Client: The target is a bacterial cell wall hydrolase SleB domain-containing protein.

Target sequence: MMSFIEGVLWLTLNIYHEARSEPQIGKLAVAHVTLNRALEKNQSVEEVVTAPYQFSWTFTKNSYLPREPEAFKECFRTALKAMISPDFTNGATYYHRKDIHPAWADSLTYVAQWGDHKFYRR

Starting binder: DDEEELLEALKKYVPKNPKFNPEVLEYVKELFKLFSELDNSDDPEKNIELAKKIFKVFMELLSFARKAKKKLNQ

Consultant: Every structure and binding outcome here is a computer prediction, not a measurement.

Client: Does L6S+V28A+L62N strengthen the binder's hold on the target?

Consultant: No, predicted binding gets far weaker. In the starting binder, L6 lies against target R77, L80 and K81, V28 against target F76, and L62 against target L9 and W10. The variant cannot be placed reliably. Losing so much nonpolar surface is a plausible cause.

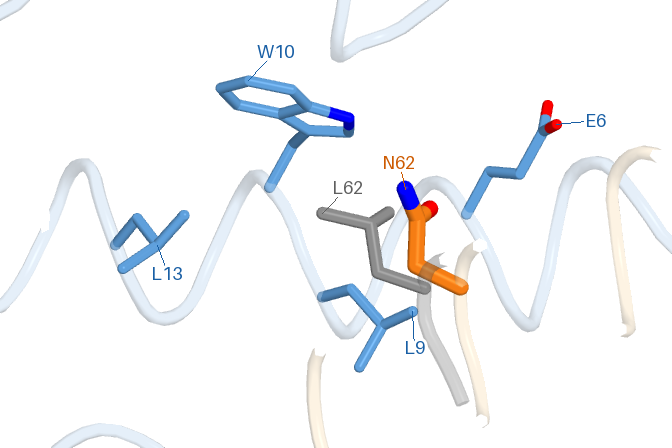
Binder L62N near target L9 and W10, with the old side chain gray, the new one orange and target residues blue. Here and below, any dashes link polar atoms that lie close in one sampled model; the text goes by what most predictions agree on, which may be fewer bonds.

Client: Is L6R+F35W+I54M worse at binding than the starting design?

Consultant: Yes, it is predicted to be far worse. Besides L6, it alters binder F35, which rests on target K73 and F76, and binder I54, which meets target F72. No dependable bound arrangement emerges to explain the loss.

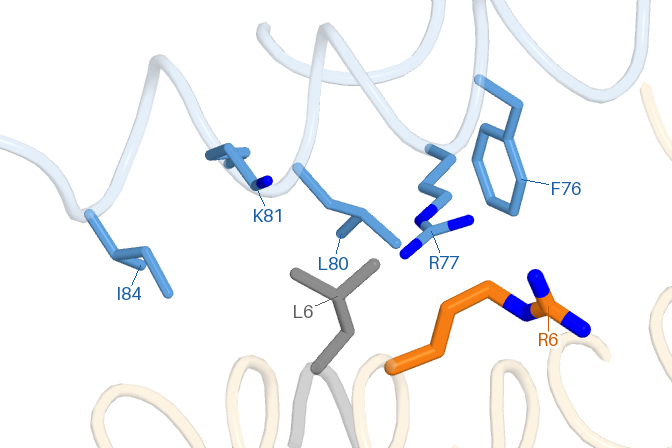
Binder L6R beside target R77, L80 and K81.

Client: What does E3D+A65V do to affinity?

Consultant: It raises predicted affinity, and this design becomes the current lead. Binder A65, in the third helix, only grazes target M2, I5 and E6, whereas valine nestles against them. In the first helix, binder D3 keeps the salt bridge to target R77 but loses the glutamate's packing there. Valine probably fills spare room, though the two changes come together.

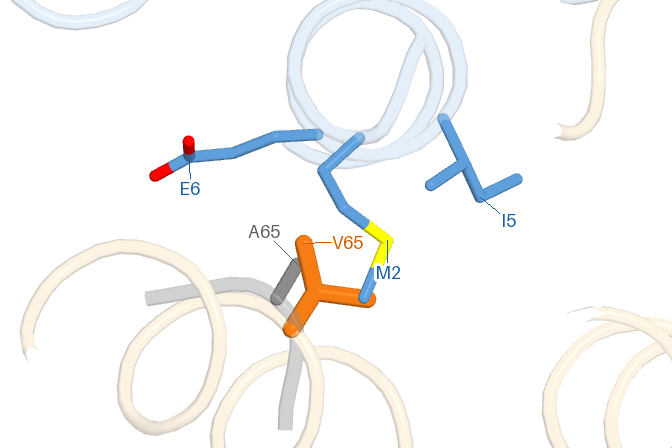
Binder A65V beside target M2, I5 and E6.

Client: Is binding better after A9L+P15V+F35M, or not?

Consultant: Not better. It is predicted to be far worse. Binder L9 still touches target I84, and binder M35 keeps target K73 and F76 while adding R77. The binder's loop loses the contact between P15 and target M1, but its N17 takes over. These modest shifts do not explain the drop.

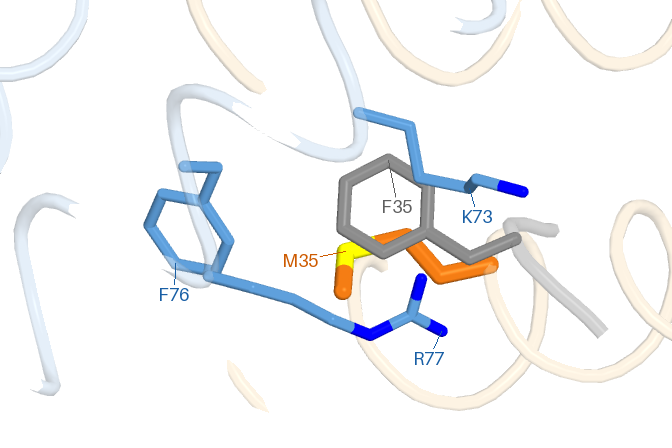
Binder F35M with target K73, F76 and R77.

Client: Does F35A+R66K tighten the binder's grip?

Consultant: No, modelled binding is much weaker. In the current lead, R66 leans on target W10 and forms a salt bridge with target E46. Lysine keeps the charge but has less reach, while F35A removes a ring from target K73 and F76. With no trustworthy placement, neither change can be singled out.

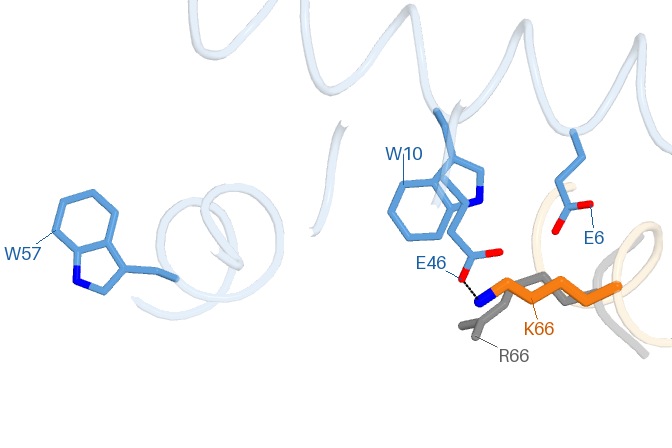
Binder R66K near target E6, W10 and E46.

Client: Is L6D+F35Y+A68Y worse than the current lead?

Consultant: Yes, far worse in the predictions. Binder D6 gains a salt bridge to target R77 but keeps its packing only with target L80. Binder Y35 and L31 both lose target F76, and binder L10 loses target F4. The new charge pair and binder Y68's closer fit to target M2 apparently cannot replace that nonpolar contact.

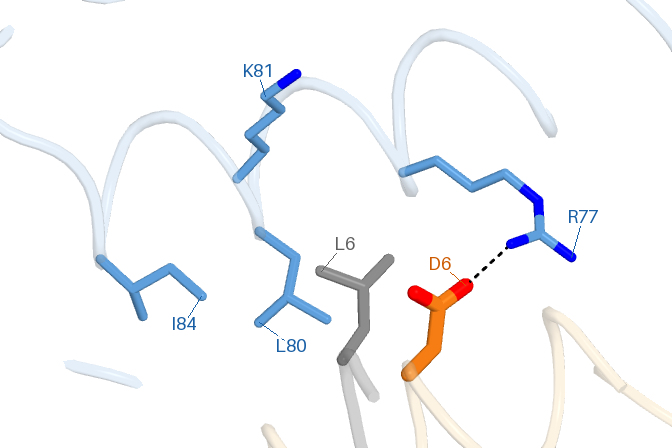
Binder L6D near target R77, L80 and K81.

Client: How does A9G+K52H+L62I affect affinity?

Consultant: It sharply reduces computed affinity. Binder G9 lacks the methyl group that meets target I84, and binder H52 only brushes target L65, where lysine sits snugly. Binder I62 keeps target L9 but loses W10. Isoleucine branches nearer the backbone than leucine, which may keep it from reaching that ring.

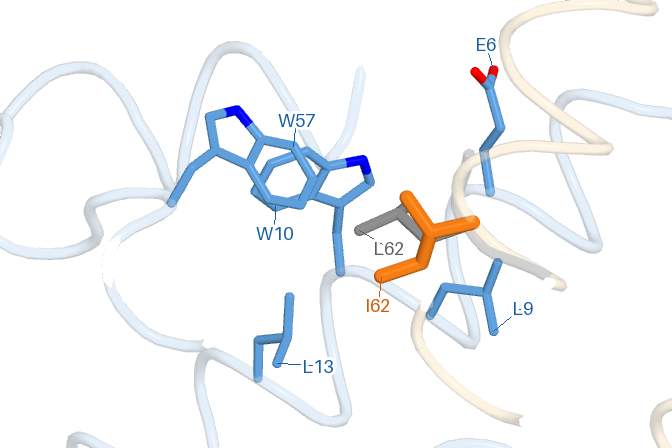
Binder L62I beside target L9, W10 and L13.

Client: Is binding better after F55D+V65A?

Consultant: No, it is predicted to be worse. Binder F55 lies against target F59, L65 and P66; aspartate retains only L65 and adds a hydrogen bond to target S63. Returning binder position 65 to alanine gives up its packing with target M2 and I5. That fits a useful role for valine without isolating it.

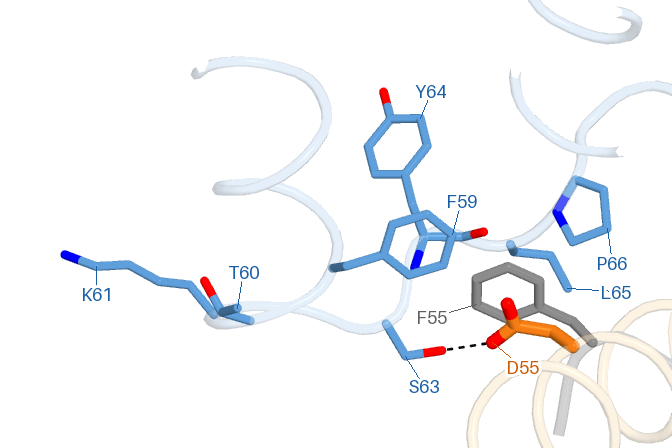
Binder F55D among target F59, S63, L65 and P66.

Client: Does M59E+R66A strengthen binding?

Consultant: No, predicted binding stays roughly where it is, and the current lead stands. Binder position 59 has no lasting target contact with either side chain. Binder A66 loses arginine's contact with target W10 and its salt bridge to target E46, suggesting that these are dispensable or offset elsewhere.

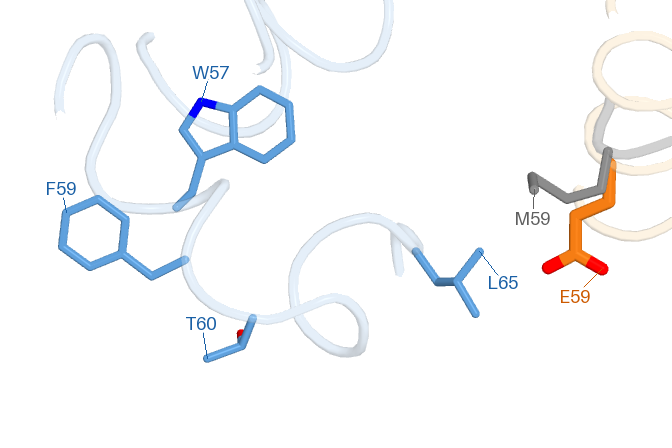
Binder M59E near target W57, F59 and L65.

Client: Does L38F+L62I+K69E bind worse than the current lead?

Consultant: Yes, it is expected to bind far worse. Binder F38 keeps target P69 but loses E70, and binder I62 again misses target W10. K69E turns a salt bridge with target E6 into a meeting of negative charges, which should repel. Any of these could contribute.

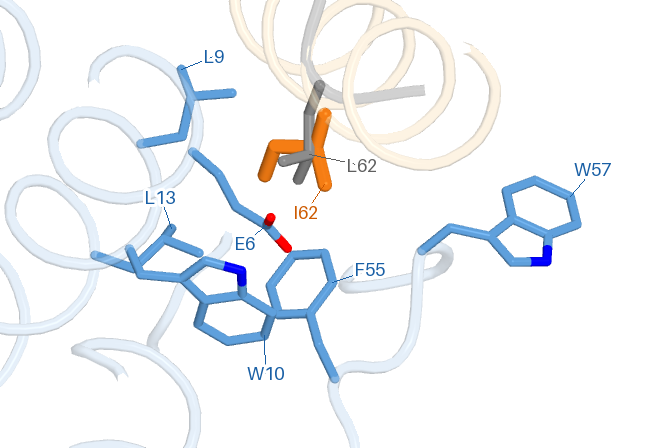
Binder L62I with target L9, W10 and F55.

Client: What does P15A+F58Y do to affinity?

Consultant: It leaves predicted affinity about the same, so neither change is kept. Binder F58 sits among target L9, T12, L13, F72 and F76. Tyrosine preserves those contacts and hydrogen-bonds to the backbone of target L9, while binder A15 lets go of target M1. The cost of burying a hydroxyl may cancel the new bond's benefit.

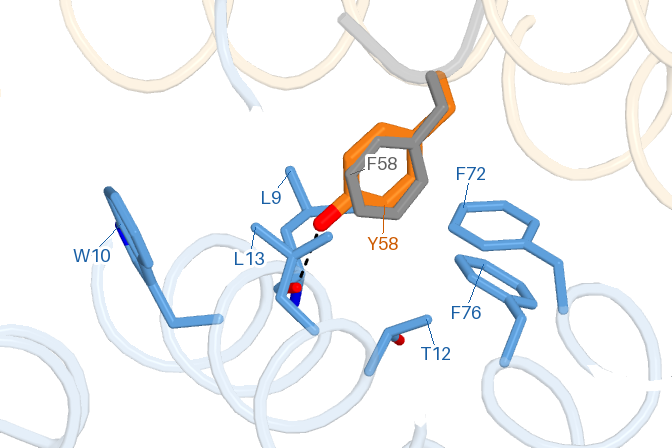
Binder F58Y among target L9, T12, L13, F72 and F76.

Client: Is binding better with V24A+L62I+F64I, or not?

Consultant: Not better; the prediction is far worse. The smaller binder A24 no longer reaches target I5, and binder position 64 makes no stable target contact before or after. Binder I62 once more loses target W10, a recurring loss that makes it a likely contributor.

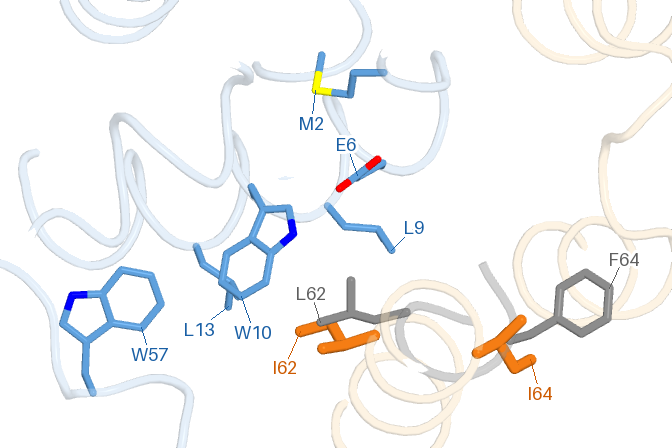
Binder L62I+F64I near target M2, L9 and W10.

Client: Does F20M+F35Y+F55L give a stronger hold?

Consultant: No, computed binding is far weaker. These binder phenylalanines cover separate target patches: F20 meets target M2, F35 meets target K73 and F76, and F55 meets target F59, L65 and P66. The variant's position is too uncertain to say what their replacements do.

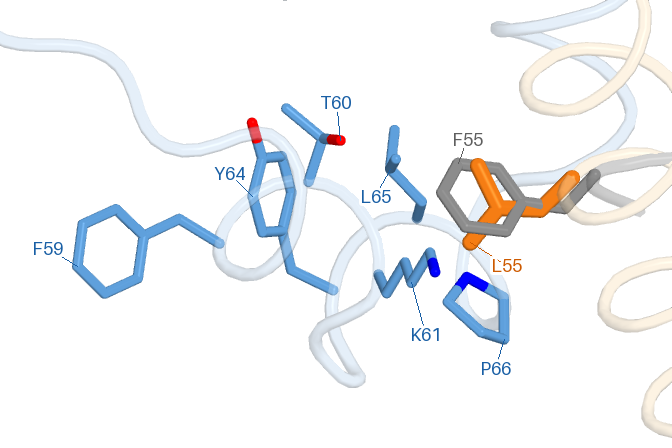
Binder F55L near target F59, L65 and P66.

Client: Is D3W+F55K worse than the current lead?

Consultant: No, they are predicted to be comparable, and the lead stays. Binder W3 trades the salt bridge to target R77 for packing along target K73 and R77. Binder K55 only skims target F59, T60 and K61. The ring at binder position 55 may therefore be unnecessary, unless tryptophan is compensating.

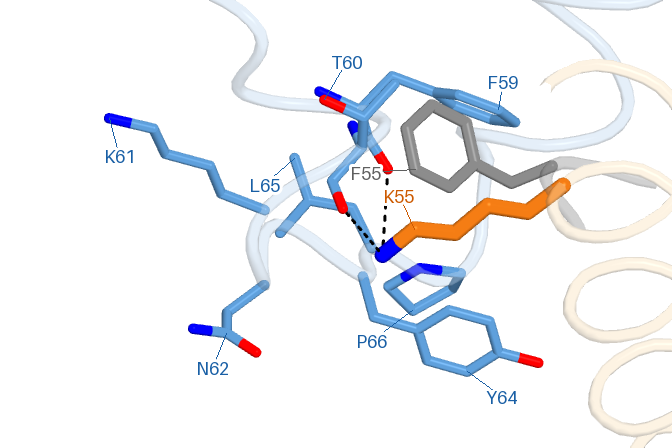
Binder F55K beside target F59, T60 and K61.

Client: What happens to affinity with P15F+F35L+F55Y?

Consultant: Predicted affinity falls steeply. Binder F15 loses target M1, while binder L35 retains target K73 and F76. Binder Y55 exchanges target F59 for Y64, and binder K52 comes away from target L65. The contacts offer no clear reason for so large a fall.

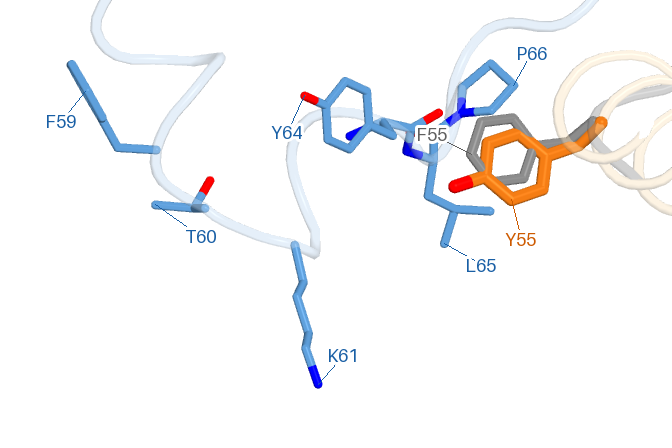
Binder F55Y with target F59, Y64, L65 and P66.

Client: Is binding any better after L6Y+L62H?

Consultant: No, modelled binding is far worse. Binder Y6 still meets target R77, L80 and K81, and binder H62 still meets target L9 and W10, so the contacts alone do not explain it. Flat, more polar rings may fit these sites less well than leucine.

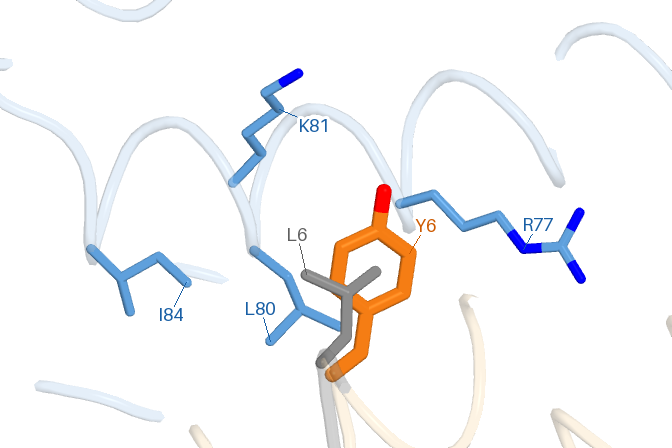
Binder L6Y beside target R77, L80 and K81.

Client: Does L6I+L38A strengthen the interaction?

Consultant: No, it is predicted to weaken greatly. Binder I6 loses target K81, and binder A38 loses target E70. Binder L10 and V24 also part from target F4 and I5, respectively. The leucines' shape may help seat the first two helices.

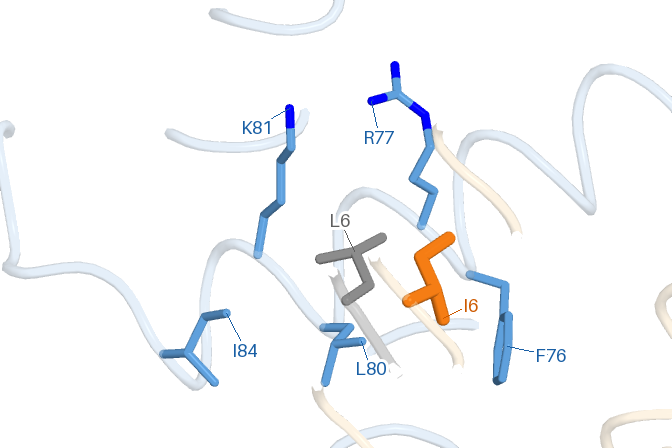
Binder L6I near target R77, L80 and K81.

Client: Is F32Y+L38P+F58Y worse at binding than the current lead?

Consultant: Yes, far worse by prediction. Binder Y32 keeps target F76, but binder P38 leaves target P69 and E70, and its neighbor D39 loses salt bridges to target K73 and R77. Proline probably distorts the second helix. Binder Y58 again bonds to the backbone of target L9, but loses target T12 and F76.

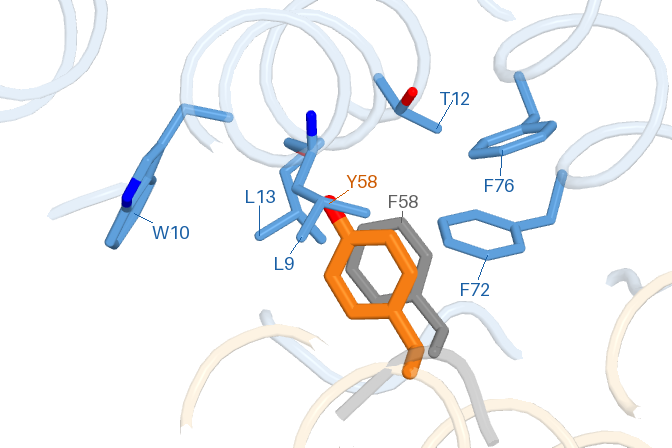
Binder F58Y with target L9, L13, F72 and F76.

Client: What does F35A+A51G+F55G do to affinity?

Consultant: It raises predicted affinity, making this design the current lead. Binder A35 keeps target K73 but loses F76. Binder G51 now only grazes target P69, and binder G55 only brushes target F59, Y64 and P66. Meanwhile, binder F32 gains target L80 and binder L38 gains target K73. Trimming these side chains together may let the helices settle differently. F35A fares very poorly alongside R66K, so its effect may depend on its company.

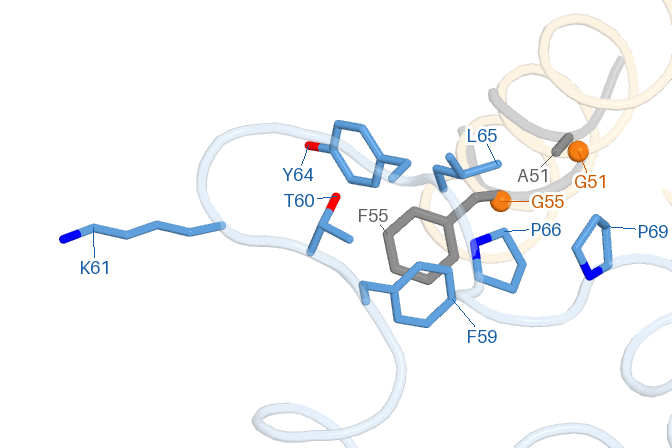
Binder A51G+F55G near target F59, Y64, P66 and P69.

Client: Which design is best overall?

Consultant: That one, which carries E3D+A65V and F35A+A51G+F55G. It is predicted to bind far better than the start, with a confidently modelled interface.

Final binder: DDDEELLEALKKYVPKNPKFNPEVLEYVKELFKLASELDNSDDPEKNIELGKKIGKVFMELLSFVRKAKKKLNQ

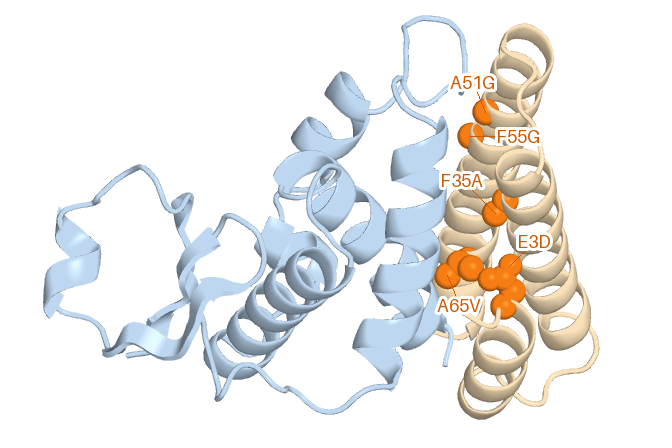
The final complex, with the target pale blue, the binder pale orange and side chains that differ from the start as orange spheres.

Client: What does this target want from a binder?

Consultant: The predictions favor a closely fitted nonpolar face. That means binder leucines at 6, against target R77, L80 and K81; at 38, against target P69, E70 and K73; and at 62, against target L9, W10 and F55. Every design replacing one of them fares far worse, though always with other changes present. They also favor an aromatic ring at binder 58, among target L9, L13 and F72, and valine at binder 65, by target M2, I5 and E6. Small residues at binder 35, 51 and 55 are favored as a set.

Around that face, binder D3 and D39 complement target R77 and K73, while binder R66 and K69 complement target E46 and E6, though some salt bridges appear expendable. The predictions argue against proline at binder 38, a negative charge facing target E6, and swapping those leucines for polar residues, rings or even isoleucine.